The surface this nanobody covers is a mostly helical patch of serine/threonine-protein phosphatase 5 from flowering plants, with charged and polar side chains interspersed among a few hydrophobic ones.

Target sequence: MGDSSNSNVQKAEELKLRANDAFKANKFSQAVELYDQAIDLNGSNAVYWANRAFAHTKLEEYGSAVQDATKAIEIDPKYSKGYYRRGAAYLAMGKFKEALKDFQQVSGL

Starting nanobody: QVQLVESGGGLVQVGGSLRLSCVVSGSISSLNLMGWYRQAPGKRREMVADIFSDGSAFYAGSVKGRFTISRDNAKKTSYLQMNNVKPEDTGVYYCRLHPRSSYWGQGTQVTVSS

The two are predicted to dock like this:
Amino acid sequence: MGDSSNSNVQKAEELKLRANDAFKANKFSQAVELYDQAIDLNGSNAVYWANRAFAHTKLEEYGSAVQDATKAIEIDPKYSKGYYRRGAAYLAMGKFKEALKDFQQVSGL
Amino acid sequence: QVQLVESGGGLVQVGGSLRLSCVVSGSISSLNLMGWYRQAPGKRREMVADIFSDGSAFYAGSVKGRFTISRDNAKKTSYLQMNNVKPEDTGVYYCRLHPRSSYWGQGTQVTVSS
Repeated sequence: MGDSSNSNVQKAEELKLRANDAFKANKFSQAVELYDQAIDLNGSNAVYWANRAFAHTKLEEYGSAVQDATKAIEIDPKYSKGYYRRGAAYLAMGKFKEALKDFQQVSGL
Repeated sequence: QVQLVESGGGLVQVGGSLRLSCVVSGSISSLNLMGWYRQAPGKRREMVADIFSDGSAFYAGSVKGRFTISRDNAKKTSYLQMNNVKPEDTGVYYCRLHPRSSYWGQGTQVTVSS
């Protein structure tokens, strides 16, 4: 029997895969709830936060998307998708200066 | 346990005003994004307004210029001032606390009548 931290990491990955399937089926509210469960089990994975940010963007919940993408960047400042997700949400909000700064981080400018 | 309680809903005439409030109770790790969403019969729930802990706000296009979100961080409360209401504003209004998608209030009915 593995330790509980390894089991939680594996369960979190399974939840992320189910969330991805829900996302592909355009069930964005379901995707958010599954990513939320993955984050509860493994909150230090930037991918889960960035994926939830994208699902929030699809629901036009741009404030939530900005906050989740910011958390992804805090976890991994070199994770370019975190900046891309935040930039996309800022752009949709009409916050063009903020979006430009984030997109420049993606390109390494 | 985190609980969100909306209040202030009711009947309002077209062109009128109504103020909703949402009080967050219970223990949370930090002040979060607070939001207001609404659901009309037969439609999915949609964002109306978000407000960050620093007071900056973001609105759906359909309510911009008519609704104002505000918050009192000390009271863990958000407010939605609804002005110049229209029939399409009718619905159940929910407050939401991010980062968890499960932190919703039970809703308060707003009905706009002519």

Every structure here, and every gain or loss, is a computational estimate rather than a measurement. Numbering runs sequentially along each chain and follows no antibody scheme.

At the start, the binder's L33 (CDR1), D50 and F52 (CDR2) gather around the target's G63, while framework Y37 rests on the target's E61. From CDR3, R96, H98 and R100 reach the target's S64, D68 and D40, respectively. Each round alters the baseline, meaning the best design so far, and is compared with it.

Round 1 is L31→D + F58→L + R100→Y, and predicted affinity is much higher. In CDR1, D31 makes a backbone hydrogen bond to the target's Q67, where leucine had no stable contact. In CDR2, L58 keeps the phenylalanine's contact with the target's M93 but trades Y62 for K95. Y100 gives up the salt bridge to D40 and finds no steady partner. The pose also shifts, bringing the binder's framework M47 onto M93. No single substitution can take the credit, and all three enter the baseline.

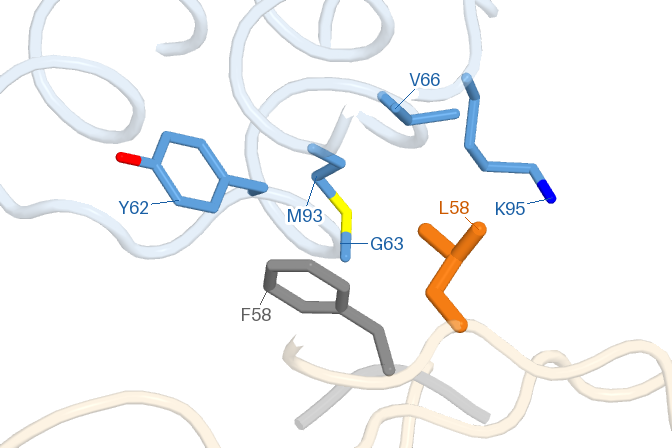
F58→L near the target's Y62, M93 and K95, with the old side chain gray, the new one orange and target residues blue. The close-ups each come from a single predicted structure, whose polar contacts are dashed; the description keeps to bonds found in a majority of the models.

Round 2, F52→L + Y59→E + S101→V, is predicted to be very harmful. The model cannot place the binder reliably. Of the replaced residues, only F52 had substantial contacts, lying against the target's V66 and Q67, so losing its ring is a plausible but unisolated cause.

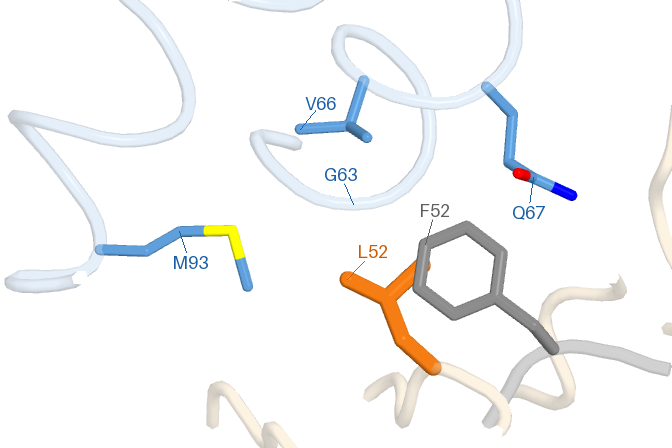
F52→L with the target's G63, V66, Q67 and M93.

With L33→I + D50→N + R96→G, round 3 is far less likely to bind, by the model. No dependable pose emerges. In the baseline, L33 sits on the target's G63 and S64, D50 hydrogen-bonds to the G63 backbone, and R96 forms a salt bridge with E61. Glycine cannot supply that bridge, but any of the three could be responsible.

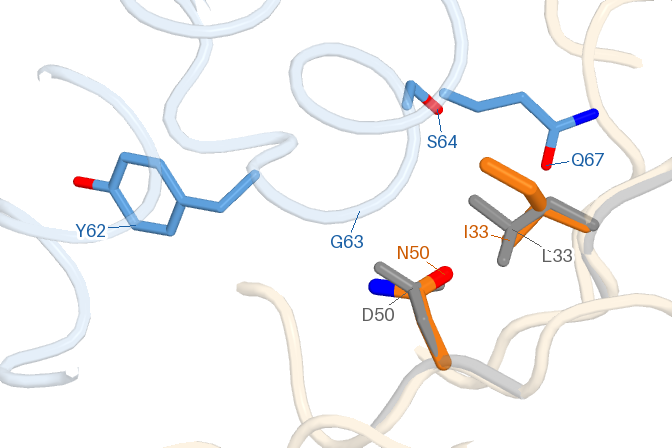
L33→I and D50→N overlaid on the earlier pose, near the target's G63 and S64.

Round 4 tries S101→R alone and scores above the baseline. This CDR3 serine only grazed the target, whereas arginine lies along the target's D36 and forms a salt bridge with D40. A long, positive side chain suits that acidic spot, which likely explains the gain. The binder's Y100 also settles against the target's I39 and W49, although D31 now sits near the like-charged E74. R101 is carried forward.

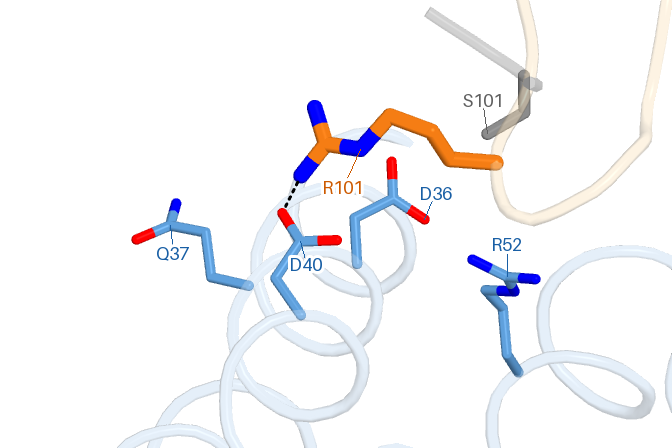
S101→R beside the target's D36, D40 and R52, with the old binder overlaid on the new pose.

In round 5, F52→L + Y59→D + H98→Y is predicted to bind much more weakly. L52 only brushes the target's V66 and Q67, and D59 has no stable contact. Y98 keeps histidine's hydrogen bond to the target's D68 and adds one to R52, but leaves H56. The binder's R96 also loses its bridge to E61. The new bond evidently does not offset the other changes.

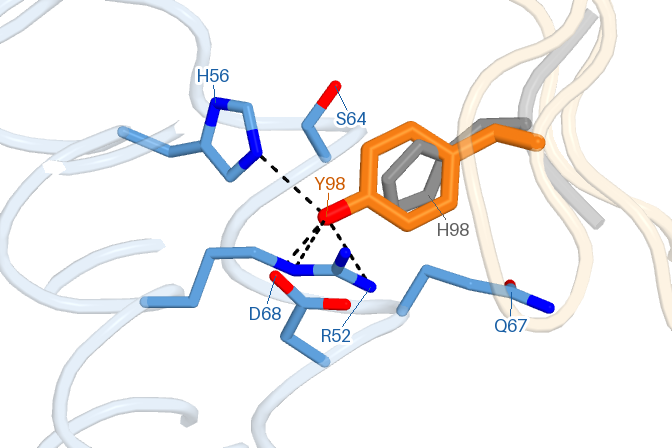
H98→Y among the target's R52, H56, S64, Q67 and D68.

Round 6, F52→L + H98→Y + R101→A, scores far below the baseline. It has no trustworthy pose. It repeats two substitutions from the previous round and removes the arginine that pairs with the target's D40, so the damage may have several sources.

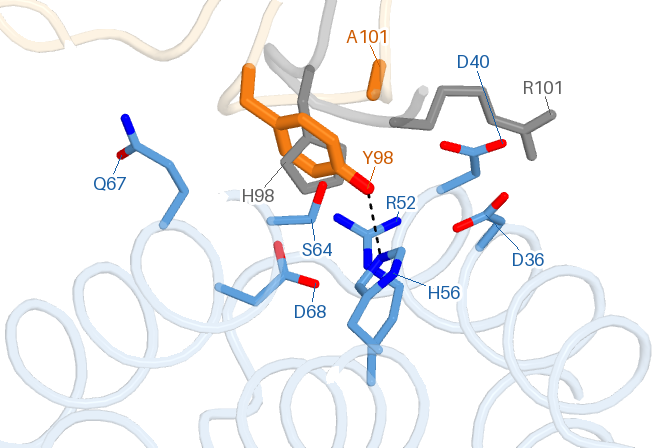
H98→Y and R101→A with the target's D36, D40, H56 and D68.

For round 7, L58→G, predicted affinity is lower. Leucine rested on the target's K95, and glycine has no side chain to do so. The binder's M47 also comes off M93, while new hydrogen bonds from S56 to the target's K95 and from the P99 backbone to its R52 do not compensate. Leucine probably helps seat this edge of the interface.

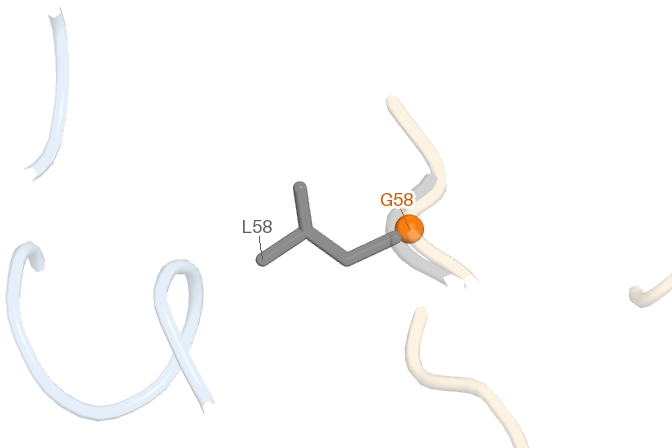
L58→G, with the old binder overlaid on the new pose and no target residue close enough to draw.

Round 8 combines F52→V + L58→G + Y59→F and is predicted to be strongly harmful. V52 hardly reaches the target's Q67, positions 58 and 59 make no steady contact, and the binder's D50 loses its hydrogen bond to G63. Shrinking two CDR2 side chains seems to loosen the whole loop's hold.

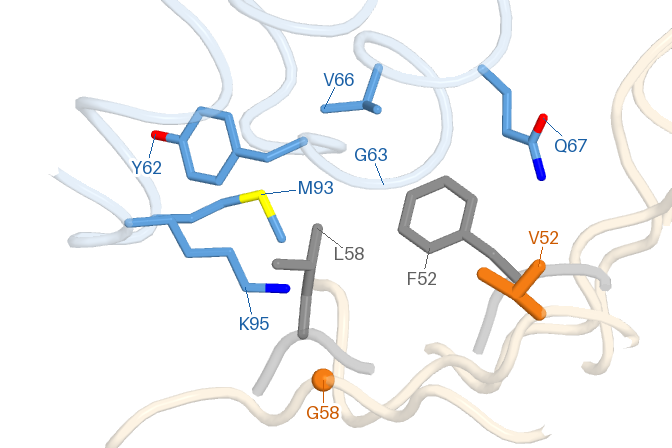
F52→V and L58→G near the target's V66, Q67, M93 and K95.

N32→R + Y59→F + Y100→E, in round 9, is much less likely to bind, by the model. Positions 32 and 59 contribute little contact before or after. Y100, however, lay against the target's I39 and W49 and hydrogen-bonded to I39 and R52, and glutamate keeps none of this. A negative charge may fit poorly beside hydrophobic residues and the acidic D36 and D40, though it is not tested alone.

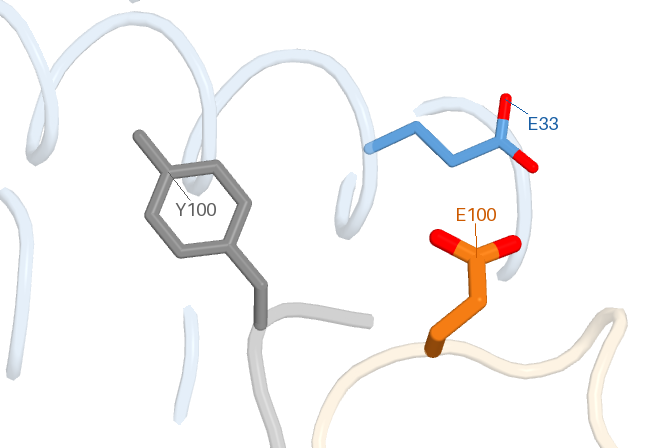
Y100→E and the target's E33, with the old binder overlaid on the new pose.

Round 10 makes the single substitution N32→E, and predicted affinity is far lower. The binder has no reliable placement. This CDR1 asparagine only skimmed the target's Q67, so its contacts do not explain the result. It may help shape the loop.

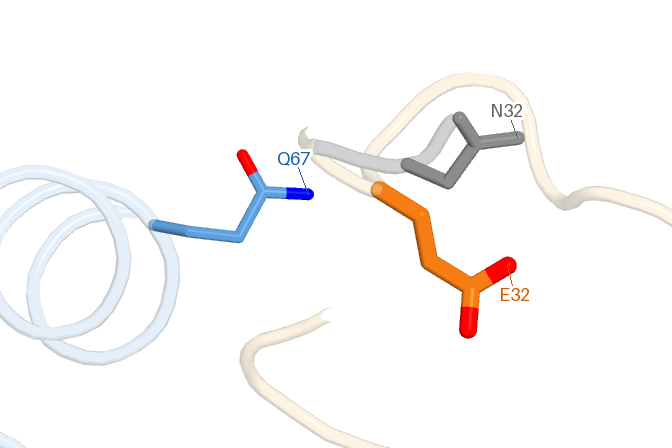
N32→E overlaid on the earlier pose, next to the target's Q67.

D31→G, in round 11, scores well below the baseline, by a large margin. Glycine removes the like-charge pairing with the target's E74 and makes a backbone hydrogen bond to Q67. Both look favorable, so the contacts offer no explanation, though glycine may leave CDR1 too flexible.

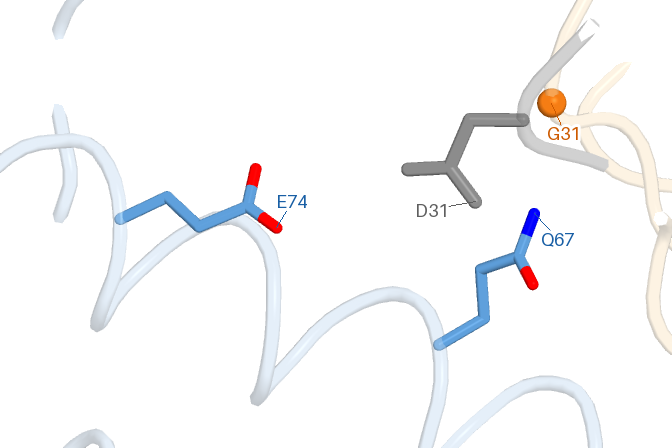
D31→G with the target's Q67 and E74.

In round 12, F52→R is predicted to be highly harmful. The model finds no convincing pose. This time position 52 changes alone, which supports the idea that the target's V66 and Q67 favor a flat, nonpolar ring over a flexible, charged chain.

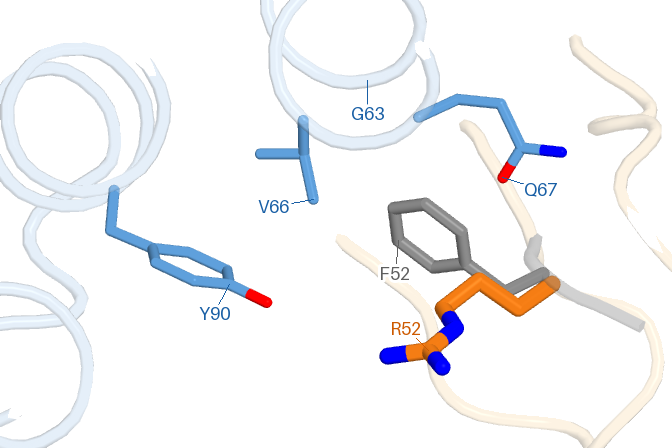
F52→R overlaid on the earlier pose, near the target's G63, V66, Q67 and Y90.

Round 13, D31→T + R96→K + R101→V, is predicted to bind far more weakly. K96 preserves arginine's salt bridge to the target's E61 and its hydrogen bond to S64, while T31 just grazes Q67. V101 still touches D36 but cannot pair with D40. That missing bridge is a likely contributor, consistent with round 4.

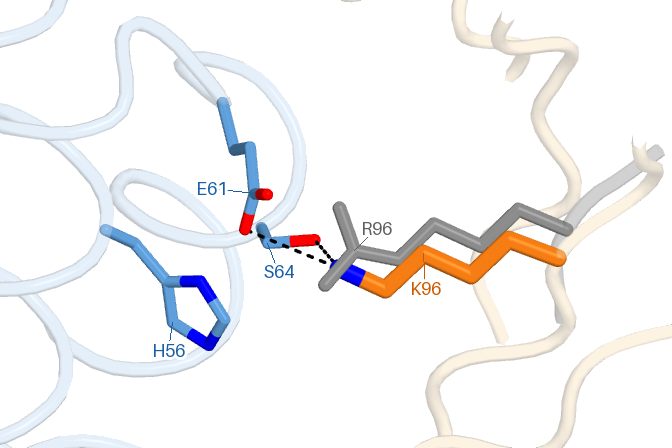
R96→K with the target's H56, E61 and S64.

With D31→S + D50→Y + R101→Y in round 14, predicted affinity is much lower. The pose is uncertain. Tyrosine at 101 lacks the charge that complements the target's D40, and at 50 it may be too large to fit where aspartate meets the G63 backbone.

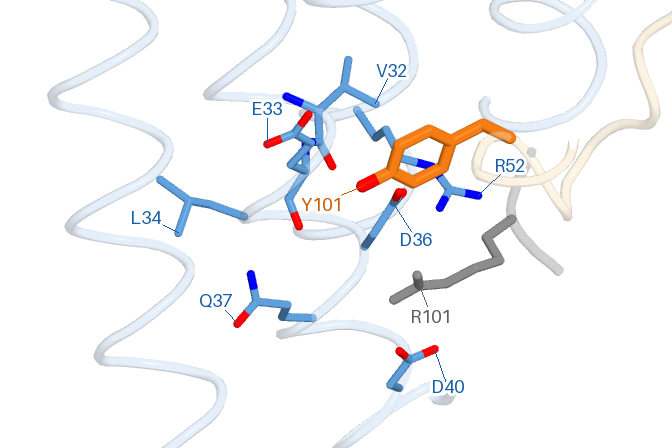
R101→Y overlaid on the earlier pose, near the target's D36, D40 and R52.

Round 15 is L33→Y, which is far less likely to bind, by the model. No reliable complex forms. Leucine fits against the target's G63, S64 and Q67, and because glycine lets the binder approach the helix closely, there may be little room for a ring.

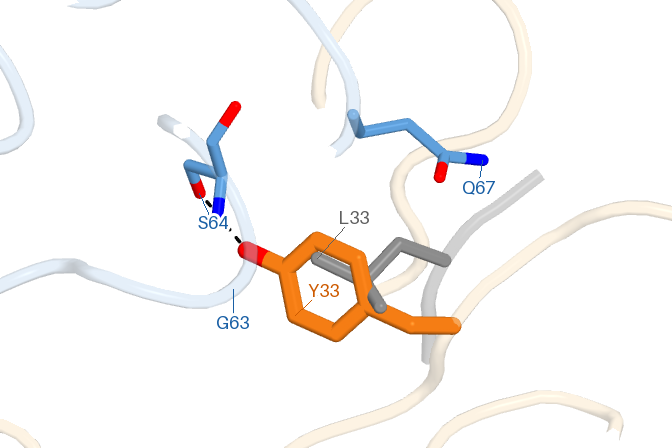
L33→Y beside the target's G63, S64 and Q67.

Round 16, P99→Q, is predicted to bind more tightly. This CDR3 proline had no steady contact, whereas Q99 makes a backbone hydrogen bond to the target's R52, and the binder's H98 now also presses against D68. Proline managed a backbone bond to R52 in rounds 7 and 8, so the gain may owe more to a less constrained loop than to glutamine's side chain. Q99 joins the baseline.

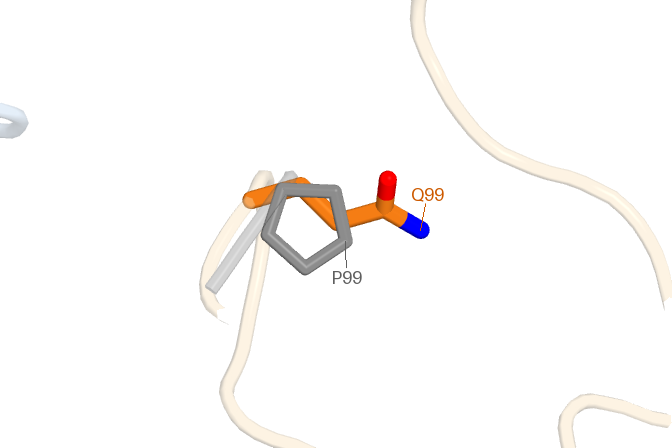
P99→Q, with no target residue close enough to draw.

L33→F + D50→E + F52→A, in round 17, scores far below this baseline. It cannot be positioned with confidence. Two side chains facing the target's G63 grow while the ring on V66 and Q67 disappears, so crowding and lost packing could both contribute.

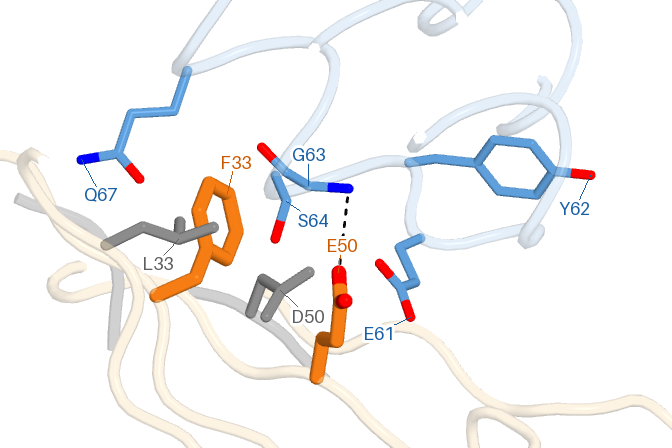
L33→F and D50→E near the target's G63, S64 and Q67.

For round 18, F52→Y + L58→P + Y59→F, predicted affinity is far lower. Y52 only skims the target's V66 and Q67. P58 replaces leucine's packing on K95 with a backbone hydrogen bond, and F59 moves onto G63, M93 and K95. Meanwhile the binder's M47 leaves M93 and Q99 loses its bond to R52. CDR2 appears to sit differently, at a cost elsewhere.

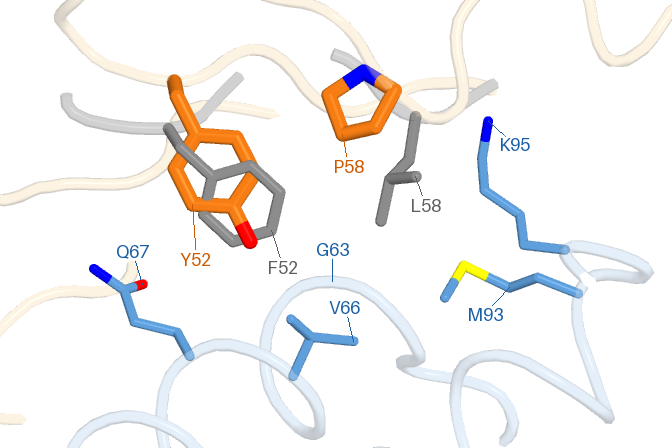
F52→Y and L58→P with the target's V66, Q67, M93 and K95.

Round 19, L33→W, is predicted to be severely harmful. The model gives no credible pose, as with tyrosine here. A still larger ring presumably cannot fit where leucine meets the target's G63, S64 and Q67.

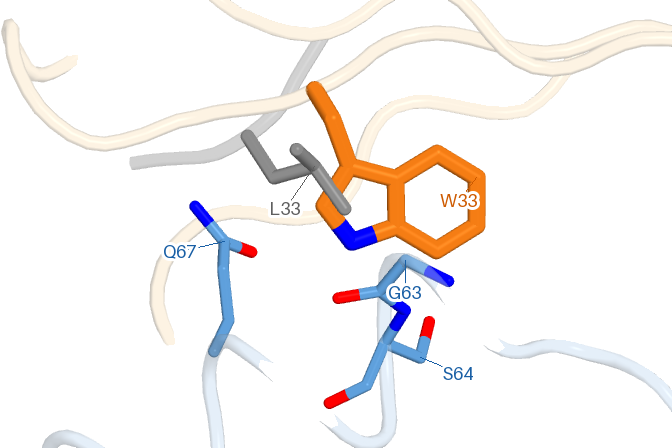
L33→W beside the target's G63, S64 and Q67.

The best design overall is the round 16 baseline, carrying L31→D + F58→L + P99→Q + R100→Y + S101→R. Its modelled interface is confident, and its predicted affinity is much higher than the starting nanobody's.

Final sequence: QVQLVESGGGLVQVGGSLRLSCVVSGSISSDNLMGWYRQAPGKRREMVADIFSDGSALYAGSVKGRFTISRDNAKKTSYLQMNNVKPEDTGVYYCRLHQYRSYWGQGTQVTVSS

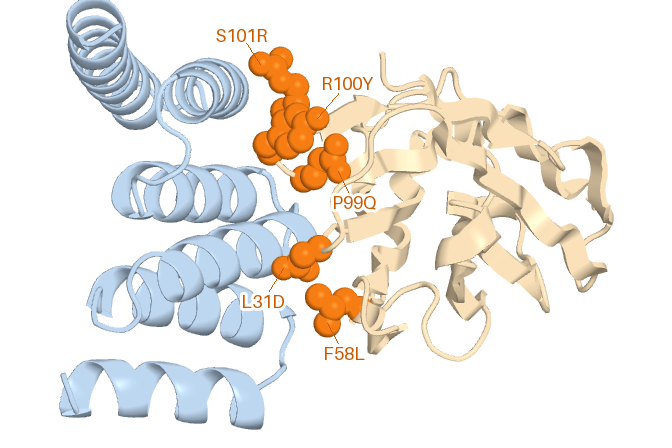
The final complex, with the target pale blue, the binder pale orange and side chains that differ from the start as orange spheres.

At the center of this site, the predictions favor a close fit to the target's G63, S64, V66 and Q67. That means leucine at binder position 33 and phenylalanine at 52, alongside D50 bonding to the G63 backbone. Avoid aromatic rings at 33 and arginine at 52. Every other replacement at 33, 50 or 52 also fares badly, though only in combinations.

Around that center, the predictions favor positive charge facing the target's acids, most clearly binder R101 against D36 and D40, with R96 retained opposite E61. The binder's H98 supplies a hydrogen bond to D68, and glutamine is preferred to proline at 99, where the backbone meets the target's R52, as does that of Y100. At the other edge, binder M47 and L58 provide nonpolar contact with M93 and K95. In CDR1, keep D31, which hydrogen-bonds to the target's Q67 in the final model despite the nearby E74, and keep N32. Glycine at 31 or 58 and glutamate at 32 are each predicted to be harmful on their own.